# A nanobody against a bacterial copper chaperone

Let's begin with an aspartate. It sits near the end of a helix on our target, a bacterial copper chaperone, offering its negative charge and hydrogen-bonding oxygens to a binder.

Here is the target: MLTLKVDGMSCNHCVETITKAIHTVDAEAGVQVDLGQGLVNVKSHAASESIKSAISDSGFDVVNAVTSAMH

And here is the starting nanobody: QVQLVESGGGLVQAGGSLRLSCAASGFTSSSGVYAWYRQAPGKEREWVAAITSSGGYTKYADSVKGRFTISRDNAKNTVYLQMNSLKPEDTAVYYCYVLRFDEYWGQGTQVTVSA

Here is the predicted structure of the unmutated complex.
């Protein structure tokens, strides 16, 4: 389980975009977005760096990941 | 304004190779999540491969691993799909896809692989 702090998530469209970005690099990923806390929870076999890049490249700012610092 | 234009499709014999290109224009930045999808007649659109603009991280569908390679040229804002060892089941219309806050689709290029 990868948990990321993401800035720039202010609306439901942001949730859709982030979910699509993650699913574009791992179609089988589990994705939960907590708008209130600015957290994205990802269950995926993809490398954590690919998930972070997908989110940032789609227009959001990934801030110091909670559980992705190891690789 | 914003356009994705695919090219490089065509007719090829099984075992052959093709290289698809997707030129992106009208974007203010080359940043994005880029992908190729394909749709065979009578079937649903299928994800094929993806690449992130930062870090160049790639992912492939199991059906194409080892045969297809996705790549990007940032200077040209162009994404490529190198398709080797083509099989008749690879026959489809191939679509370029970019996600940058909104999603964008190309119009598609036909790839036909004859036995």
């Amino acid at each position: 389980m990868l948990t990321l702090k993401v800035d720039g998530m202010s609306c439901n469209h942001c949730v859709e975009t982030i979910t699509k970005a993650i699913h574009t690099v791992d179609a089988e990923a589990g994705v939960q977005v907590d708008l209130g806390q600015g957290l994205v929870n990802v269950k995926s076999h993809a490398a954590s760096e690919s998930i972070k890049s997908a989110i940032s490249d789609s227009g959001f700012d990934v801030v110091n990941a909670v559980t992705s610092a190891m690789h | 304004q914003v356009q994705l234009v695919e090219s490089g499709g065509g007719l090829v014999q099984a075992g052959g190779s093709l290289r698809l290109s997707c030129a992106a224009s009208g974007f203010t930045s080359s940043s994005g999540v880029y992908a190729w999808y394909r749709q065979a007649p009578g079937k649903e659109r299928e994800w094929v491969a993806a690449i992130t603009s930062s870090g160049g991280y790639t992912k492939y569908a199991d059906s194409v691993k080892g045969r297809f390679t996705i790549s990007r040229d940032n200077a040209k804002n162009t994404v490529y799909l190198q398709m080797n060892s083509l099989k008749p089941e690879d026959t489809a219309v191939y679509y370029c896809y970019v996600l940058r806050f909104d999603e964008y689709w190309g119009q598609g290029t036909q790839v036909t692989v004859s036995a």

Numbering is sequential along each chain, not by an antibody scheme. Nothing here is measured in a lab; a model predicts every structure and outcome.

Our aspartate is target Asp57, and the nanobody's CDR2 loop hydrogen-bonds to it. CDR3 lies against target His13, Thr17 and Lys20. At each step, a script makes replacements in the best design so far, the current lead.

## Around the aspartate and its helix

We start with p.Ser31His/p.Tyr57Glu/p.Lys59Thr. In CDR1, Ser31 grazes target Asp57. In CDR2, Tyr57 rests on target Glu49, Ser50 and Ser53, and Lys59 on target Val25. Neither variant nor lead is predicted to be the better binder, so the lead stays. His31 remains peripheral, while Glu57 hydrogen-bonds to target Ser50 and Thr59 to target Val25's backbone, perhaps offsetting the lost ring.

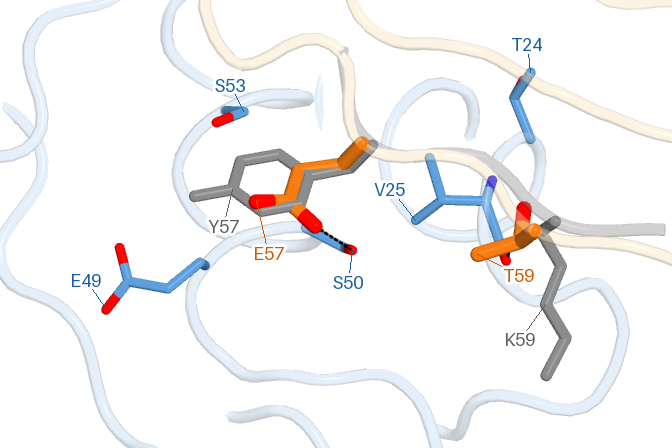
p.Tyr57Glu/p.Lys59Thr, with old side chains gray, new ones orange, and target residues including Val25, Glu49 and Ser50 blue. Throughout, dashed lines are the polar contacts of just the one model drawn; the text goes by what most predictions agree on, which may be fewer bonds.

Next comes p.Ser31Arg/p.Leu99Val. Ser31 is again marginal, and CDR3's Leu99 lies against target Thr17, Lys20, Ala21 and Ser58. The predicted outcome is an improvement, and we carry both forward. Arg31 hydrogen-bonds to target Ser56 and forms a salt bridge with target Asp57, while Val99 keeps target Lys20 and Ala21. Charge pairing is a plausible cause, though valine may contribute.

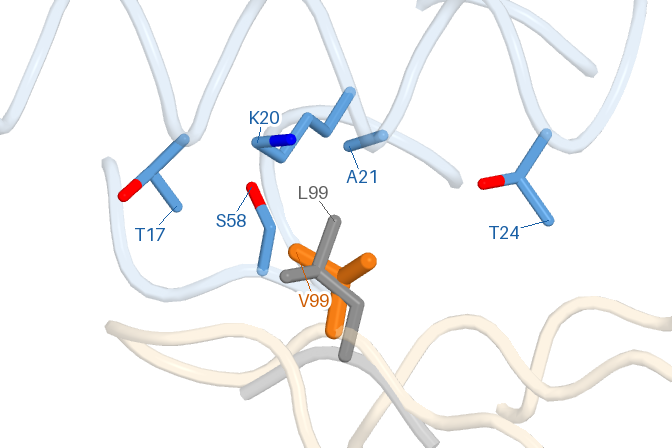
p.Leu99Val beside target Thr17, Lys20, Ala21 and Ser58.

Now take p.Arg31Phe/p.Ser53Pro. Arg31 makes those new bonds, and CDR2's Ser53 holds target Asp57 through both backbone and side chain. Predicted binding is far weaker. The model cannot place this variant reliably, so we have no contacts to read. Phenylalanine lacks the charge and proline the backbone NH, so either could undermine the grip.

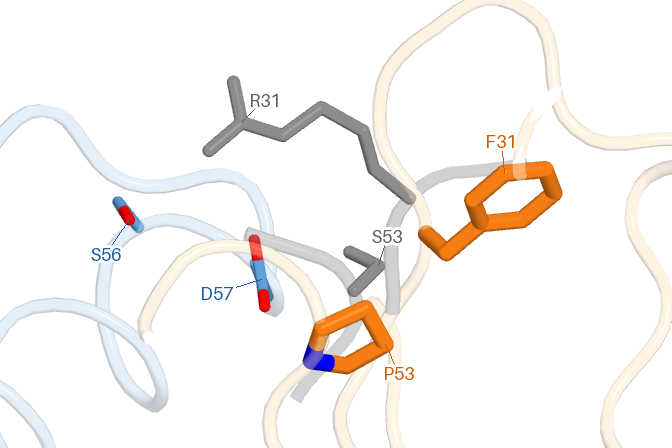
p.Arg31Phe/p.Ser53Pro with target Ser56 and Asp57.

Consider p.Val33Ser/p.Tyr57Phe. CDR1's Val33 sits against target Thr24 and Ala54, and Tyr57 along target Glu49, Ser50 and Ser53. The model expects binding to fall. Ser33 hydrogen-bonds to target Asp57, but Arg31's salt bridge goes, and Phe57 loses target Ser53. The new bond may be poor payment for lost nonpolar packing.

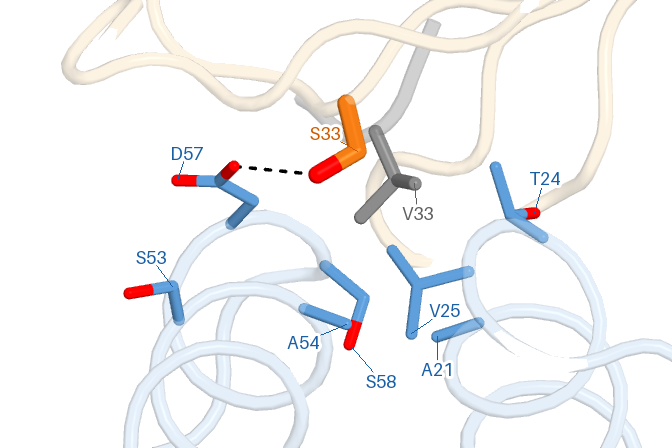
p.Val33Ser among target Thr24, Ala54 and Asp57.

Then comes p.Tyr57Val/p.Tyr97Ile. Tyr57 covers that same stretch of helix, and CDR3's Tyr97 leans on target Thr24. The variant is predicted to associate less readily than the current lead. Val57 reaches only target Ser50, and Ile97 just brushes target Lys20 and Thr24. Both look too short to cover what the rings did.

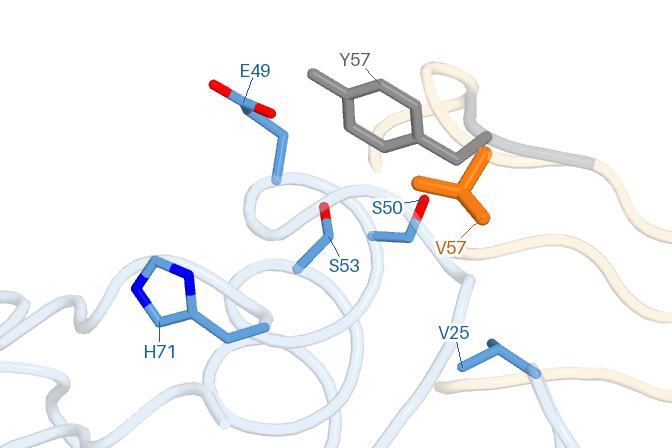
p.Tyr57Val facing target Glu49, Ser50 and Ser53.

## CDR3 and the two edges of the site

Let's turn to p.Asp102Tyr/p.Glu103Trp, both in CDR3. Asp102 hydrogen-bonds to target His13, and Glu103 forms a salt bridge with target Lys20. The modelled interface becomes stronger, and this is our new lead. Tyr102 lies against target His13, while Trp103 spreads over target Glu16, Thr17 and Lys20. Broad rings probably gain more here than exposed polar bonds, which compete with water.

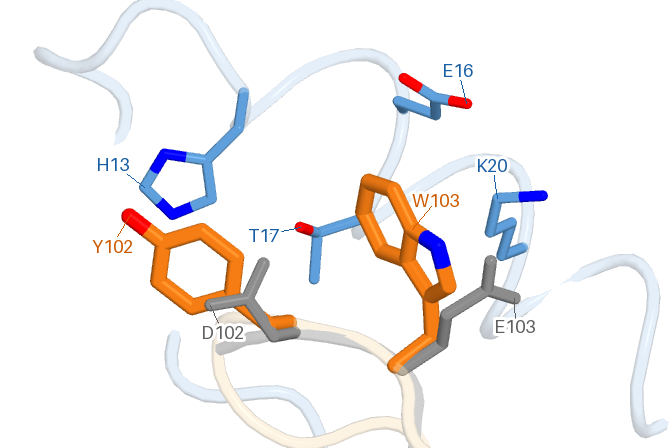
p.Asp102Tyr/p.Glu103Trp with target His13, Glu16, Thr17 and Lys20.

Our next step is p.Tyr57Thr/p.Trp103Asn. Tyr57 covers target Glu49, Ser50 and Ser53; Trp103 covers target Glu16, Thr17 and Lys20. Of the two designs, the current lead is by far the better predicted binder. Thr57 keeps only target Ser50, albeit with a hydrogen bond, and Asn103 only target Lys20. Shrinking both edges at once probably explains the large drop.

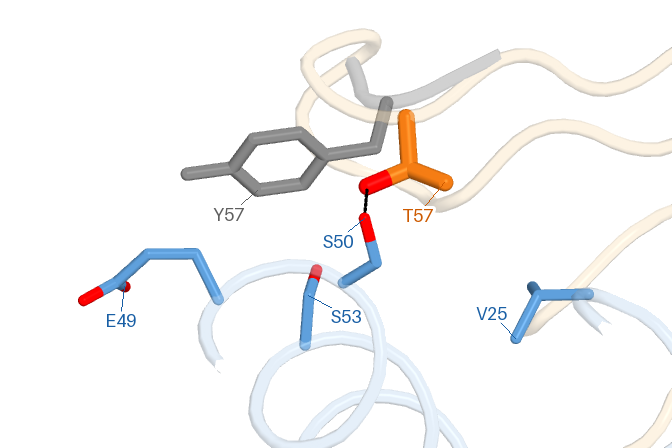
p.Tyr57Thr near target Glu49, Ser50 and Ser53.

Now consider p.Tyr102Glu/p.Trp103Glu. The outgoing rings rest on target His13 and on target Glu16, Thr17 and Lys20, respectively. The computed result is a loss of engagement. Glu102 hydrogen-bonds to target His13, and Glu103 restores the salt bridge to target Lys20. This nearly reverses our earlier gain, again suggesting that coverage outweighs charge pairing here.

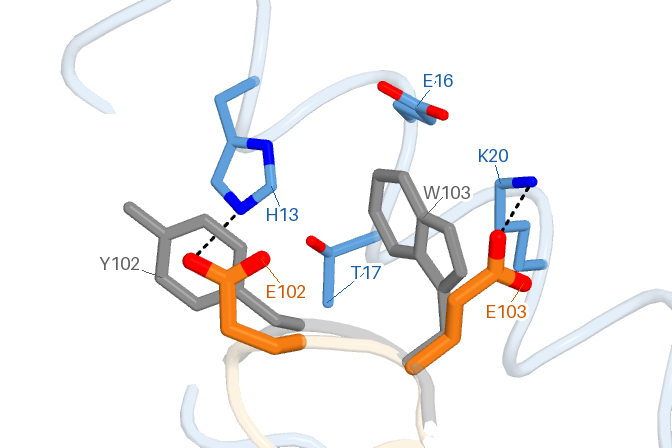
p.Tyr102Glu/p.Trp103Glu with target His13, Glu16, Thr17 and Lys20.

## Across the three binding loops

Next is p.Gly55Arg/p.Lys59Tyr/p.Phe101Asn. CDR2's Gly55 has no consistent contact, and Lys59 now only skims target Val25 and Asp26. CDR3's Phe101 touches target Gly59, and its backbone bonds to target His13, Thr17 and Ser58. Predicted binding is stronger, and all three are kept. Tyr59 packs against target Val25 and Ser50, hydrogen-bonding to the latter. Arg55 hovers near target Glu49, and Asn101 retains only the bond to target Ser58. Tyr59 seems the likeliest contributor, though it is not isolated.

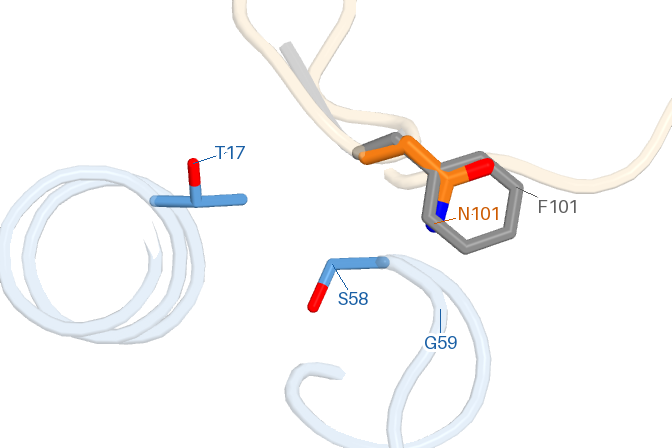
p.Phe101Asn beside target Thr17, Ser58 and Gly59.

We move to p.Arg55His/p.Tyr57Ile/p.Tyr102Met. Arg55 skims target Glu49, Ser53 and Asp57; Tyr57 lies along target Glu49, Ser50 and Ser53; Tyr102 meets target His13. The model expects binding to drop. His55 stays marginal and Met102 still meets target His13, but Ile57 hardly reaches target Ser50. That lost coverage is the most visible suspect.

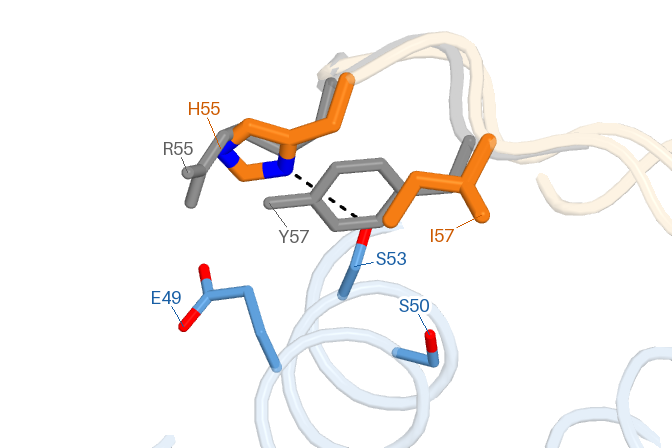
p.Arg55His/p.Tyr57Ile facing target Glu49, Ser50 and Ser53.

Take p.Arg31Gly/p.Arg100Val/p.Tyr102Trp. Arg31 pairs with target Asp57, CDR3's Arg100 grazes target Asp57 and Ser58, and Tyr102 rests on target His13. This variant is expected to associate less readily. Val100 and Trp102 keep much the same contacts, but Gly31 cannot form the salt bridge, which may account for the decline.

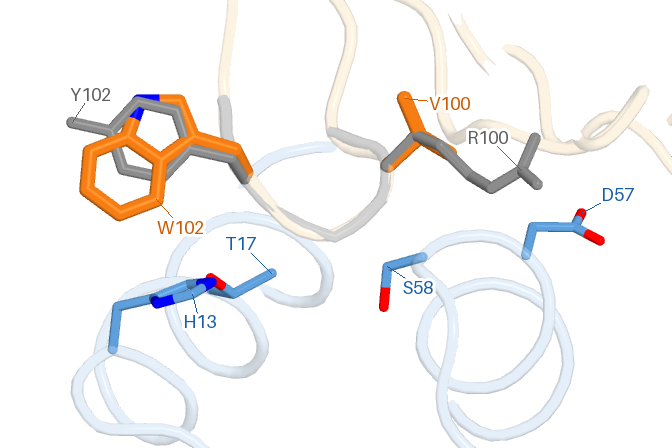
p.Arg100Val/p.Tyr102Trp with target His13, Asp57 and Ser58.

Then we have p.Gly32Lys/p.Ser53Lys. CDR1's Gly32 bonds backbone to backbone with target Asp57, and the nanobody's Ser53 also offers that aspartate a backbone bond. The predicted interface weakens. Lys53 keeps its backbone bond, but Lys32 loses the glycine's, and neighboring Ser54 lets go of the aspartate. Neither lysine forms a salt bridge, so loop geometry seems to matter more than added charge.

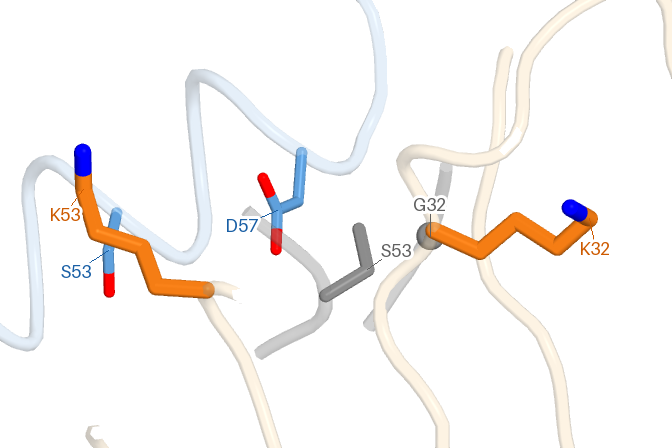
p.Gly32Lys/p.Ser53Lys beside target Ser53 and Asp57.

Next up is p.Ala50Leu/p.Ser53Leu/p.Tyr102Lys. CDR2's Ala50 sits against target Thr24, Ser53 bonds to target Asp57, and Tyr102 touches target His13. The current lead is much the better binder in the prediction. No dependable arrangement emerges for the variant. Leucine may crowd a space suited to alanine, but any of the three could be responsible.

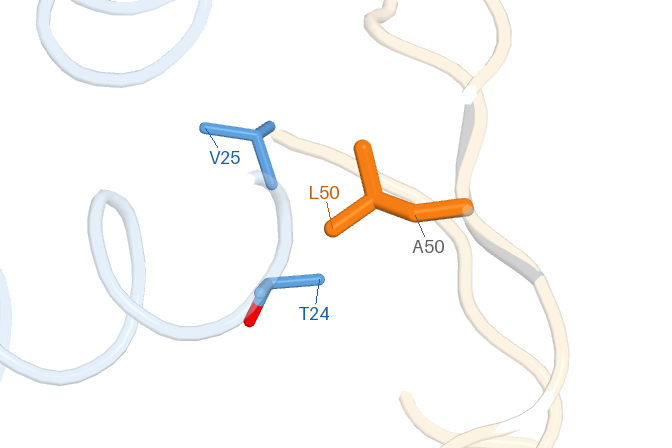
p.Ala50Leu laid onto the earlier design's pose, with target Thr24 and Val25.

Now comes p.Tyr57Arg/p.Val99Tyr. Tyr57 occupies its usual helix face, and Val99 now nestles among target Thr17, Lys20, Ala21 and Ser58. The predicted outcome is a large loss, and the complex's geometry is uncertain. A site that takes leucine or valine may be too tight for tyrosine, though Arg57 could share the blame.

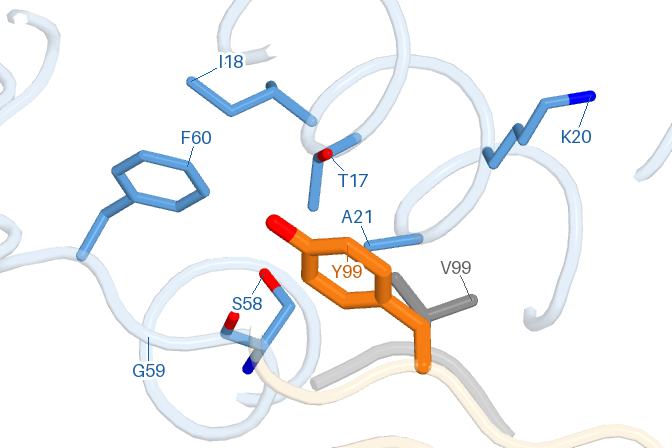
p.Val99Tyr laid onto the earlier design's pose, among target Thr17, Lys20, Ala21 and Ser58.

## The middle of the interface

Consider p.Thr52Ser/p.Tyr59Lys. CDR2's Thr52 touches and hydrogen-bonds to target Ser53, while Tyr59 covers target Val25 and Ser50. Modelled binding is weaker. Ser52 keeps the bond without the packing, and Lys59 only skims target Val25 and Asp26. This fits a useful role for Tyr59, although threonine's methyl group is gone too.

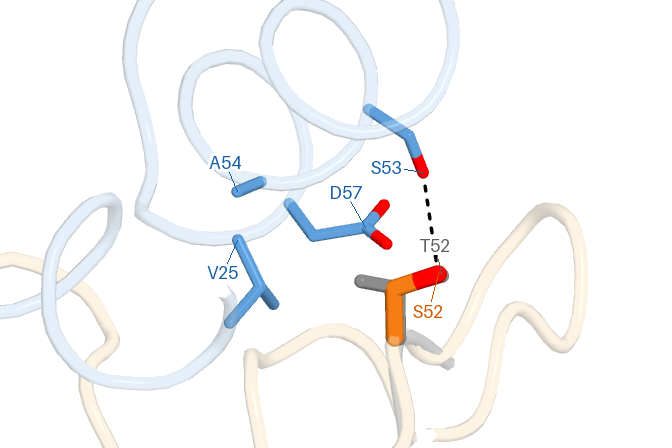
p.Thr52Ser near target Ser53, Ala54 and Asp57.

Next is p.Thr52Ile/p.Arg100Tyr. Thr52 again engages target Ser53, and Arg100 grazes target Asp57 and Ser58. The model expects binding to rise, and the variant becomes the lead. Ile52 fits among target Val25, Ser50, Ser53, Ala54 and Asp57, and Tyr100 rests on target Gly59. Gly32 gains another bond to the aspartate, while Arg31's salt bridge disappears. Fuller packing plausibly outweighs the polar bonds surrendered.

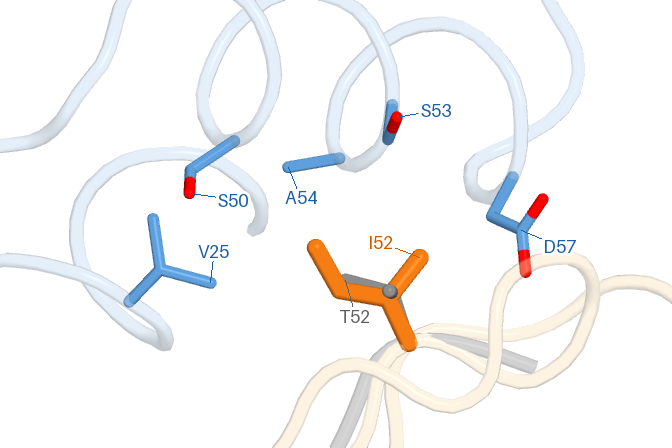
p.Thr52Ile among target Val25, Ser50, Ser53, Ala54 and Asp57.

Take p.Ile52Phe/p.Ser53Pro/p.Tyr97Met. Ile52 fills that hollow, Ser53's backbone bonds to target Asp57, and Tyr97 now just brushes target Lys20 and Thr24. The variant is predicted to associate far less readily, with no trustworthy placement. Phenylalanine may overfill the hollow, and proline again removes a backbone donor, but we cannot separate the causes.

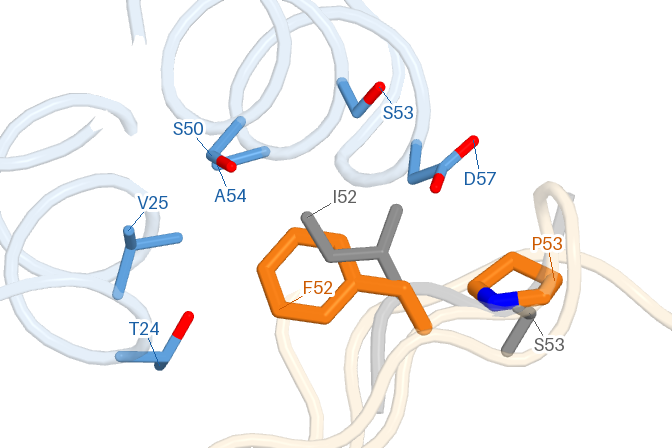
p.Ile52Phe/p.Ser53Pro with target Val25, Ala54 and Asp57.

Now look at p.Gly32Pro/p.Tyr34Leu, both in CDR1. Gly32's backbone holds target Asp57, and Tyr34 grazes target Thr24. The computed interface becomes much weaker. Pro32 loses those backbone bonds, Arg31 releases target Ser56 and Asp57, and Leu34 makes no lasting contact. Proline, rigid and lacking an NH, probably disrupts the loop, though Tyr34 may also have supported it.

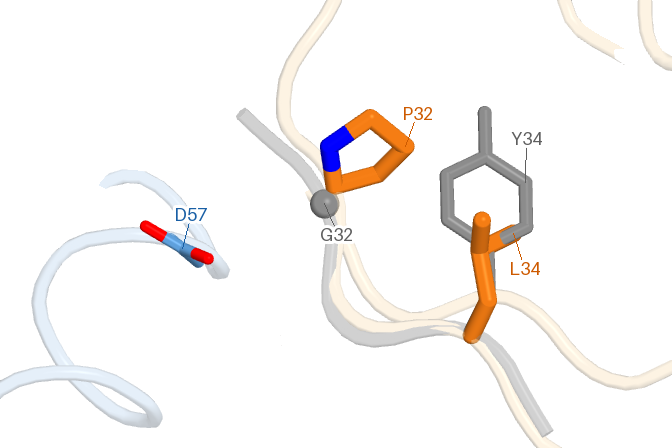
p.Gly32Pro/p.Tyr34Leu with target Asp57.

## What this target wants

Our best design is the lead that emerges from p.Thr52Ile/p.Arg100Tyr. It is predicted to bind far better than the starting nanobody, with a confidently modelled interface.

Here is its sequence: QVQLVESGGGLVQAGGSLRLSCAASGFTSSRGVYAWYRQAPGKEREWVAAIISSRGYTYYADSVKGRFTISRDNAKNTVYLQMNSLKPEDTAVYYCYVVYNYWYWGQGTQVTVSA

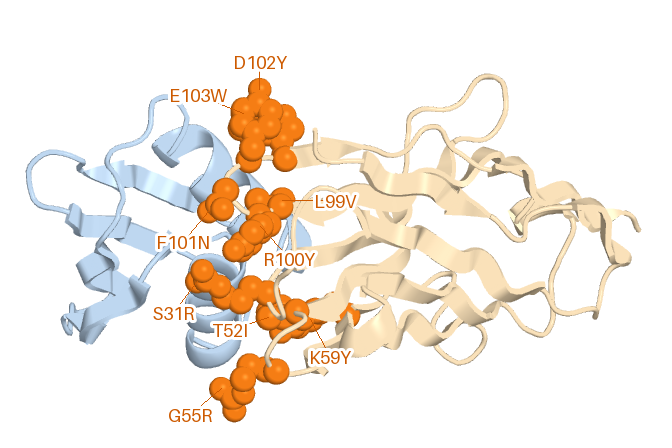
The final complex, target pale blue and nanobody pale orange, with side chains that differ from the start as orange spheres.

Since replacements always come in groups, preferences at single positions remain inferences. The predictions favor surrounding target Asp57 with hydrogen bonds from the nanobody's Gly32, Ser53 and Ser54, largely through their backbones. Arg31 suits the adjoining rim, even without a permanent salt bridge.

In the middle, they favor modest nonpolar side chains on the nanobody: Val33 and Ile52 against target Ala54, and Val99 against target Ala21. At the edges, they favor broad rings: Tyr57 and Tyr59 around target Glu49, Ser50 and Val25, and Tyr102 and Trp103 over target His13 to Lys20. Arg55 adds a final salt bridge to target Glu49.

They argue against proline or lysine at nanobody positions 32 and 53, likely crowding at 50, 52 and 99, and acids at 102 and 103. Short side chains at nanobody position 57 also fare poorly, although the longer glutamate appears tolerated. Overall, the predictions favor keeping the backbone grip on the aspartate and covering the surface around it without overfilling the center.